An aspartate on a loop of the target, the DUF2188 domain-containing protein from Bradyrhizobium, stood out in this binding site: aromatic, basic and hydroxyl side chains of an antibody Fv all converged on it. None of these antibodies was made or assayed, and all structures and binding effects are predictions.

Target sequence: MTKLPKYTLSHNDSRDRWELRQDKTRDLVKSFDTKADATAGGALSRALGKEGGSVKIEKISGGYQEERTFPRSADPRKSKG

Starting Fv: VH: QVQLQQPGAELVRPGASVKLSCKASGYTFILHSMNWFKQRPDQGLEWIGRIFVARGSVHYNQKFKDKAILTVDRSSSTAYMQLSSLTSEDSAVYYCTRAGKESSGGGEFAYWGQGTSVTVSS VL: DVVMTQTPLSLPVSLGDQASISCRSSQTLLDDDGNSGLHWYLQKPGQSPKLLIYKASNRASGVPDRFSGSGSGTDFTLKISRVEAEDLGVYFCSQDLGAVVTFGGGTKLEIK

Co-folded model of the target and the binder:
């Protein structure tokens, strides 16, 4: 089984944005105005696309809060319309 | 119903300090930053800086770094800006602002206080 | 700091005219997401600024469709297709990509 790519959602205080970055490359995948926008239904899934991934979500104060796993695009909820 | 309440006016003496308040309501205060602007009638809008409420981290416009101190009181959902060593150049309207929820990118300021008119006179 | 230059400084119009306001930045305003960090505000006398257009071309909530924004890179335009009395005031462009948020000097839209 190919391991899912790993990402972190964290607040960039100087830019005042929530950033989704790939852990290994540090590449910015997507930025959001608020944590609520980033964690709203479908937002992380759409940002990761078909490859899916595992997202560590930081607390607004910093540090780990939770992790969400998005499997590769066999998920029926993500079928193309 | 995002509301940012500011006092209407402050009259101060040269050389003094003033602490301006901005009472926030209608949203979760610690999830956002508070930004501050200065406006003089002849010079438009100048961004002073912002404070990320959850961490208290502040990013200043360098022009104002020795003039303004941004703080928050999380228990009262109130942001403050202290202005020091006041001169006539500090006479202005000062606004607190928050970015809008419906926009992406945190620099489109959709919510503004009514502004505090600061008058520095001898 | 990113310098924002607005033209004209004053724009006299008759009601019903089309109005066009230019904003130029000293640096490109394209962000990492492909959006332009350029925004437009209207300030009516005695009031706080009101957001009209964000990210160059998106109307804020409640803004009539006679307002439109366009442009990219360093050149941006706000257009009002048919000016109404409620549109009079001072228009500002702003940018938020630099370390410092900066505004243009303003354009006063006023009756001839």
């Amino acid at each position: 089984m190919t391991k899912l790519p790993k990402y972190t959602l964290s607040h960039n205080d100087s830019r005042d944005r929530w950033e989704l970055r790939q852990d290994k490359t540090r590449d910015l995948v997507k930025s959001f105005d608020t944590k609520a926008d980033a964690t709203a239904g479908g937002a992380l899934s759409r940002a990761l696309g078909k490859e899916g991934g595992s997202v560590k979500i930081e607390k607004i104060s910093g540090g780990y809060q939770e992790e969400r796993t998005f499997p590769r695009s066999a998920d029926p909820r993500k079928s193309k319309g | 119903q995002v509301q940012l309440q500011q006092p209407g006016a402050e009259l101060v003496r040269p050389g003094a300090s003033v602490k301006l308040s901005c009472k926030a309501s209608g949203y979760t205060f610690i999830l956002h930053s508070m930004n501050w602007f200065k406006q003089r009638p002849d010079q438009g809008l100048e961004w002073i800086g912002r404070i990320f409420v959850a961490r208290g981290s502040v990013h200043y416009n360098q022009k104002f770094k020795d003039k303004a101190i941004l703080t928050v009181d999380r228990s009262s959902s109130t942001a403050y800006m202290q202005l020091s060593s006041l001169t006539s150049e500090d006479s202005a309207v000062y606004y607190c602002t928050r970015a809008g929820k419906e926009s992406s990118g945190g620099g489109e300021f959709a919510y503004w206080g009514q502004g505090t008119s600061v008058t520095v006179s001898s | 700091d990113v310098v924002m230059t607005q033209t004209p400084l004053s724009l006299p119009v008759s009601l019903g005219d089309q109005a066009s306001i230019s904003c130029r930045s000293s640096q490109t305003l394209l962000d990492d997401d492909g959006n332009s960090g350029l925004h437009w505000y209207l300030q009516k006398p005695g009031q706080s600024p009101k957001l009209l257009i964000y990210k160059a071309s998106n109307r804020a909530s409640g803004v009539p469709d006679r307002f439109s924004g366009s442009g990219s890179g360093t050149d941006f335009t706000l257009k009002i297709s048919r000016v109404e009395a409620e549109d009079l005031g001072v228009y500002f462009c702003s940018q938020d990509l630099g370390a410092v948020v900066t505004f243009g000097g303003g354009t006063k839209l006023e009756i001839k």

Numbering is sequential along each chain. The aspartate, target D13, met VH F52, R55 and S57 of CDR-H2. Nearby, VH S33 and R50 engaged target D16, while VH L31, F52 and A54 lay against target I60. The CDR-H3 backbone hydrogen-bonded to target D33. Like charges sat close together at VH E108 and target D33, and at VL K55 and target R17. This Fv was the initial working design, and only improvements were carried forward.

## Mutant 1: VH R50Q

With VH R50Q, predicted binding dropped. The CDR-H2 arginine had hydrogen-bonded to the backbone of target S14 and rested against D16, whereas the mutant could not be placed reliably. Glutamine probably lacked the reach and positive charge that suited this acidic stretch.

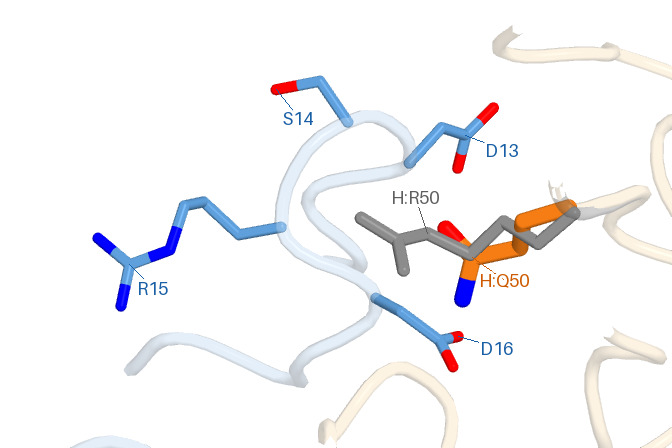
VH R50Q overlaid on the earlier pose, with the old side chain gray, the new one orange, and target D13, S14, R15 and D16 blue. Dashes in these pictures mark polar contacts in a single prediction; only those that persist from model to model count as bonds in the text.

## Mutant 2: VH S103T

Compared with the working design, VH S103T was predicted to be about as good a binder. The CDR-H3 serine only grazed target D33, and threonine made no lasting contact, so the extra methyl group apparently had little to act on. Serine stayed.

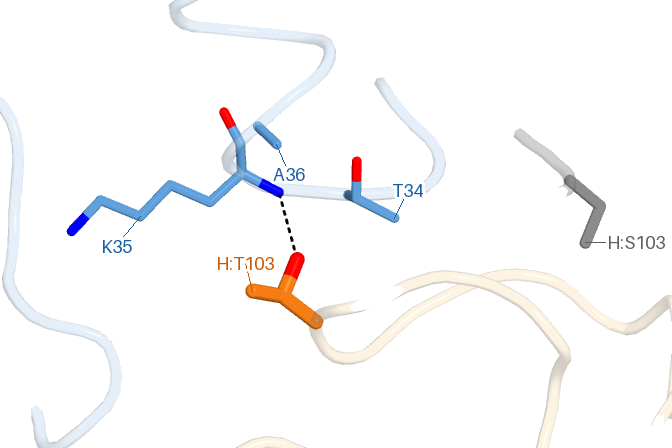
VH S103T near target T34, K35 and A36, with the old binder overlaid on the new pose.

## Mutant 3: VH S33D

VH S33D lost to the working design on predicted affinity. The CDR-H1 serine had hydrogen-bonded to target D16, and the mutant's binding mode was uncertain. Replacing a hydroxyl donor with a carboxylate likely set two negative charges against each other.

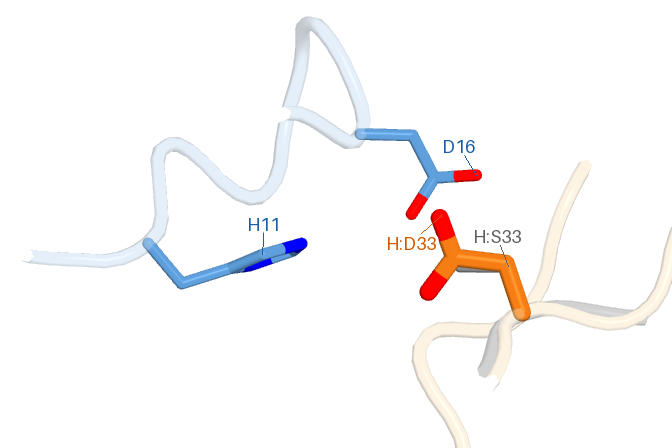
VH S33D overlaid on the earlier pose, beside target H11 and D16.

## Mutant 4: VH I30L

Built from the working design, VH I30L was modelled as neither stronger nor weaker. Both isomers merely brushed target I60 from CDR-H1, which suggested that branching mattered little at this edge of the site. Isoleucine was retained.

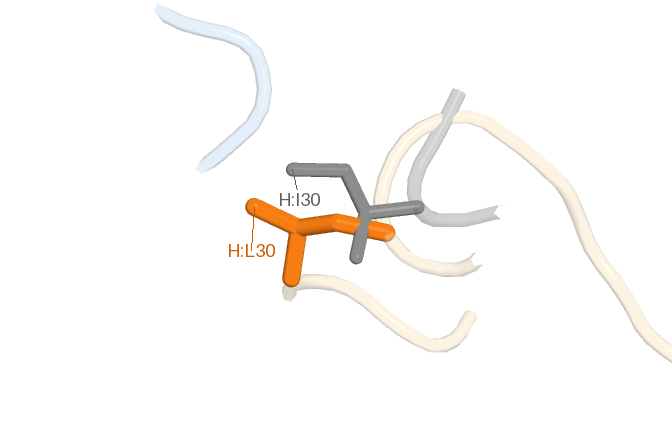
VH I30L, with no target residue near enough to be drawn.

## Mutant 5: VH H32Y

Computed binding fell with VH H32Y. The CDR-H1 histidine had no persistent target contact, and the mutant gave no dependable complex, so the contacts did not explain the loss. The larger ring may have disturbed the loop's shape.

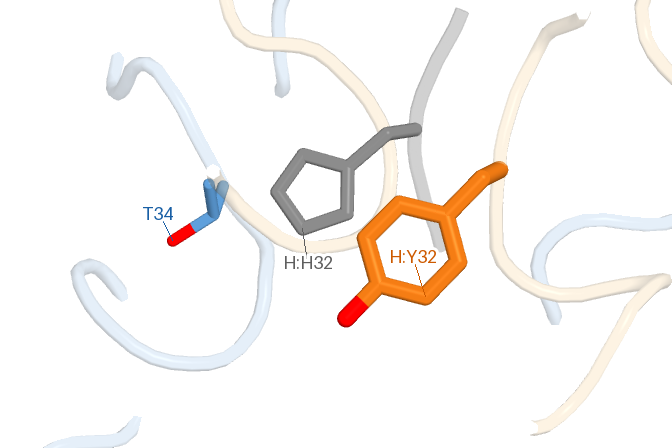
VH H32Y shown with target T34.

## Mutant 6: VH F52T

Relative to the working design, VH F52T was predicted to be the stronger binder. Phenylalanine had lain against target H11, D13 and I60, and threonine kept the D13 and I60 contacts. Elsewhere, VH A54 reached target S61 and VH G106 formed a backbone-to-backbone hydrogen bond with target D16, while VH L31 left target I60. A smaller, polar side chain perhaps suited the neighbouring aspartate and let the loops settle differently. This mutant became the working design.

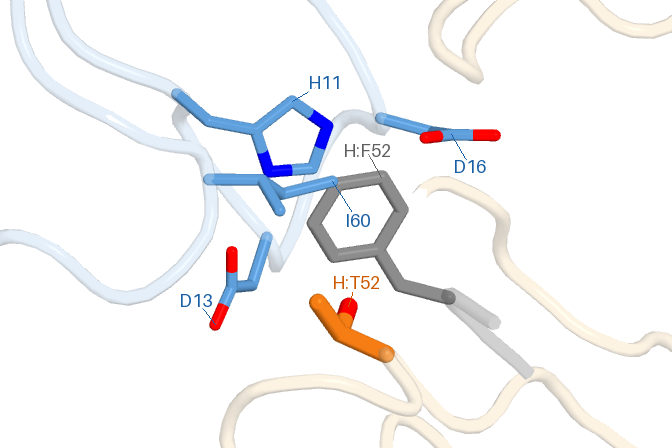
VH F52T among target H11, D13, D16 and I60.

## Mutant 7: VL K55R

On modelled affinity, VL K55R trailed the working design. By this stage the CDR-L2 lysine formed a salt bridge with target D33, but no reliable arrangement emerged with arginine. Since the charge was preserved, the broader guanidinium group was a plausible cause.

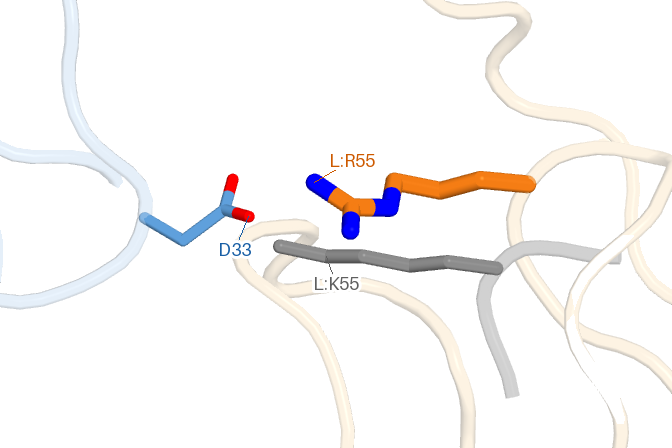
VL K55R beside target D33.

## Mutant 8: VH A54M

Introducing VH A54M into the working design gave a far weaker predicted binder. Alanine had fitted against target I60 and S61, while the mutant's placement was unresolved. Although methionine can pair well with isoleucine, there was probably no room for its length.

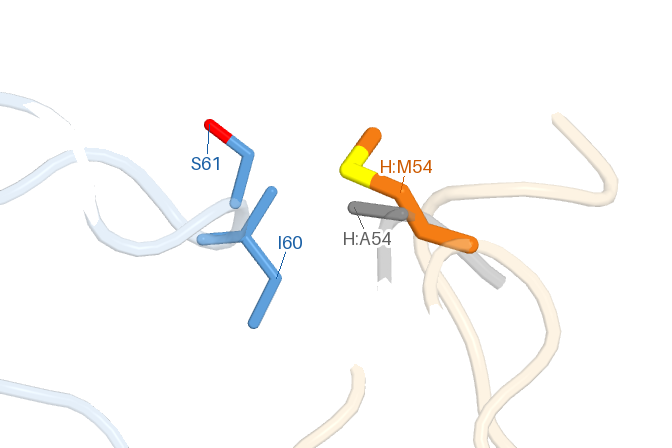
VH A54M beside target I60 and S61.

## Mutant 9: VH R50Y

With VH R50Y, modelled binding fell steeply. Arginine had still held the target S14 backbone and leaned on D16, and the mutant yielded no trustworthy pose. As with glutamine, losing the long cationic donor likely hurt, and the rigid ring may have added crowding.

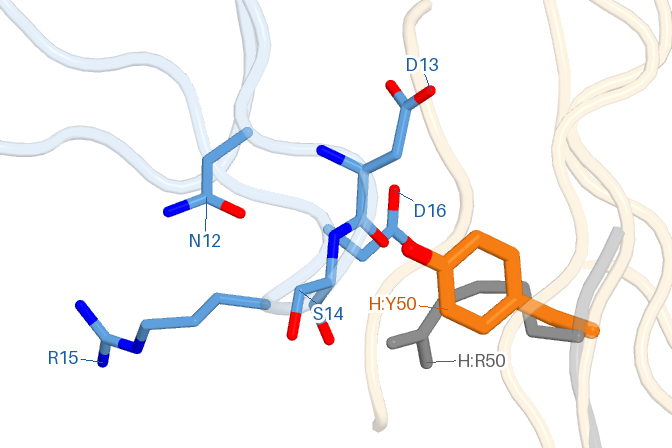
VH R50Y overlaid on the earlier pose, along target N12 through D16.

## Mutant 10: VH S33Y

Next to the working design, VH S33Y was predicted to be much the weaker binder. Serine had hydrogen-bonded to target D16, whereas tyrosine's contacts could not be established. Together with the aspartate result, this suggested that the position needed a hydroxyl on a small side chain.

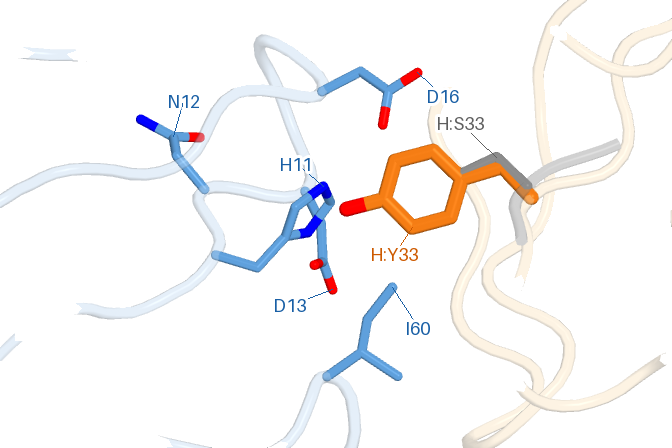
VH S33Y overlaid on the earlier pose, near target H11, N12, D13, D16 and I60.

## Mutant 11: VL G37R

VL G37R beat the working design on predicted affinity. The CDR-L1 glycine had made no stable target contact. Arginine formed a salt bridge with target D33 and lay against target R17, and these gains presumably outweighed repulsion between the two arginines. The substitution was kept.

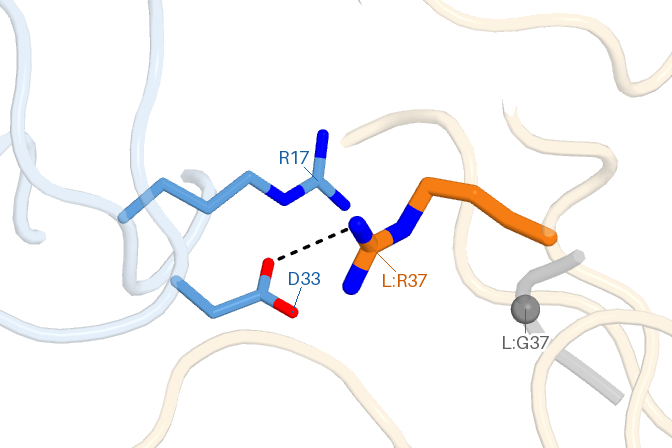
VL G37R with target R17 and D33.

## Mutant 12: VH G105Y

Derived from the updated working design, VH G105Y was computed to bind far more weakly. Glycine by now only skimmed target D33, as did tyrosine, so the contacts offered no explanation. CDR-H3 may have needed glycine's backbone freedom here.

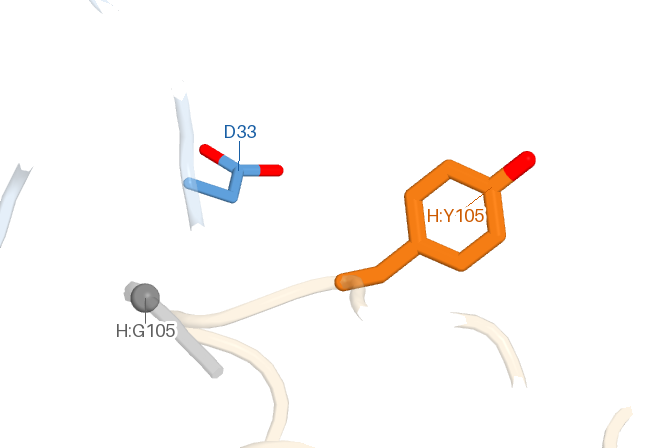
VH G105Y near target D33, with the old binder overlaid on the new pose.

## Mutant 13: VH R55T

Predicted binding declined with VH R55T. Arginine had formed a salt bridge with target D13 and hydrogen bonds to the backbone of H11 and I60. Threonine kept the packing against target S61 and hydrogen-bonded to D13, but that apparently could not replace the charge pairing and backbone bonds.

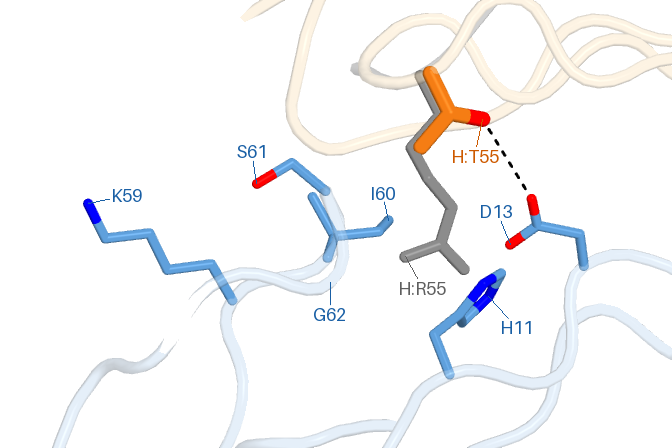
VH R55T with target H11, D13 and K59 through G62.

## Mutant 14: VH H59N

VH H59N was expected to bind about as well as the working design. The CDR-H2 histidine had touched target D13 and S14, and asparagine touched only S14. VH R50 gained a hydrogen bond to the target D13 backbone, and VL D32 and VL D33 gained salt bridges with target R17, while VH K101 left target T34. These shifts seemed to cancel, and histidine stayed.

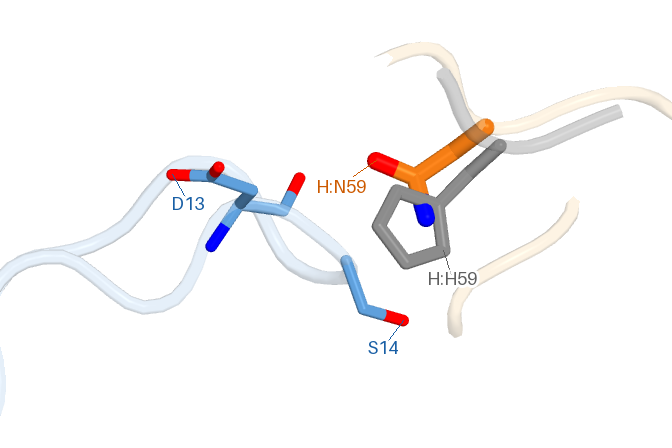
VH H59N beside target D13 and S14.

## Mutant 15: VH G106R

Against the working design, VH G106R won on computed affinity. The CDR-H3 glycine had by then only a marginal contact with target D16. Arginine lay along target D16 and R17, and its backbone hydrogen-bonded to those of target D16 and D33. VH R50 also bonded to the target D13 backbone, and VH S103 engaged target A36. The like-charge pairings of VH E108 with target D33 and VL R37 with target R17 disappeared. The long, positive side chain may have helped seat the loop between the target's aspartates. The substitution was kept.

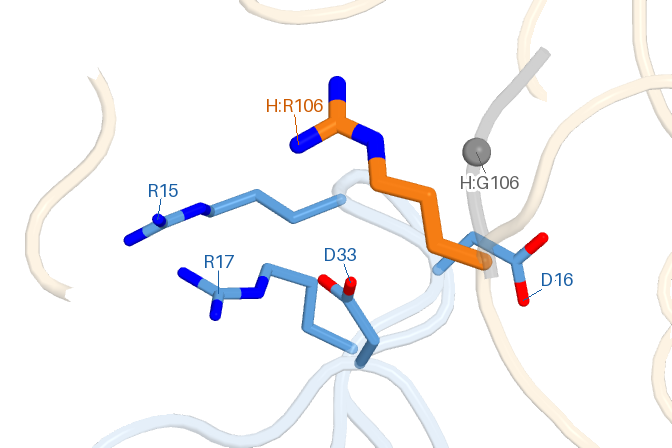
VH G106R near target R15, D16, R17 and D33, with the old binder overlaid on the new pose.

## The final design

The best design combined VH F52T + VH G106R + VL G37R. It was predicted to bind far better than the start, with moderate confidence in the modelled interface.

Final Fv: VH: QVQLQQPGAELVRPGASVKLSCKASGYTFILHSMNWFKQRPDQGLEWIGRITVARGSVHYNQKFKDKAILTVDRSSSTAYMQLSSLTSEDSAVYYCTRAGKESSGRGEFAYWGQGTSVTVSS VL: DVVMTQTPLSLPVSLGDQASISCRSSQTLLDDDGNSRLHWYLQKPGQSPKLLIYKASNRASGVPDRFSGSGSGTDFTLKISRVEAEDLGVYFCSQDLGAVVTFGGGTKLEIK

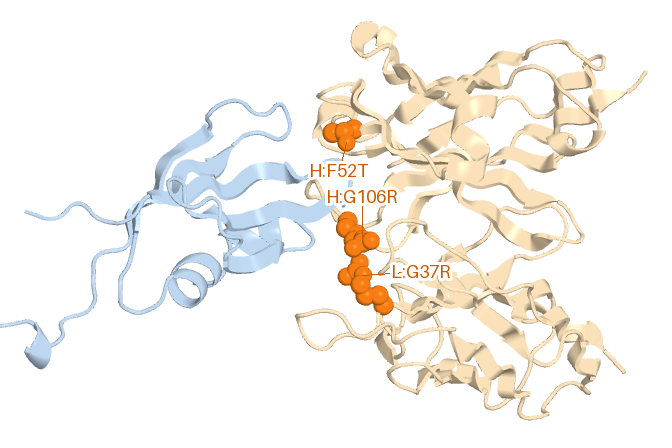
The final complex, with the target pale blue, the Fv pale orange, and the VH T52, VH R106 and VL R37 side chains as orange spheres.

## What the target wanted

The predictions favored basic side chains around the target's aspartates: VH R50 and R55 along target D13 to D16, VH R106 against target D16 and R17, and VL R37 and K55 at target D33. In the final model, VL D32 and VL D33 supplied the opposite charge to target R17, while VH S103 and S104 held target A36, K35 and W18.

Small side chains were favored beside target I60, namely VH T52 and A54. The same went for VH S33 and G105, although neither was a steady contact in the final model. The predictions argued against bulk at these positions, an acid facing target D16, and neutral replacements for VH R50 or R55. Even the modest substitutions VL K55R and VH H32Y lowered predicted binding, whereas those tried at VH 30, 59 and 103 made little difference.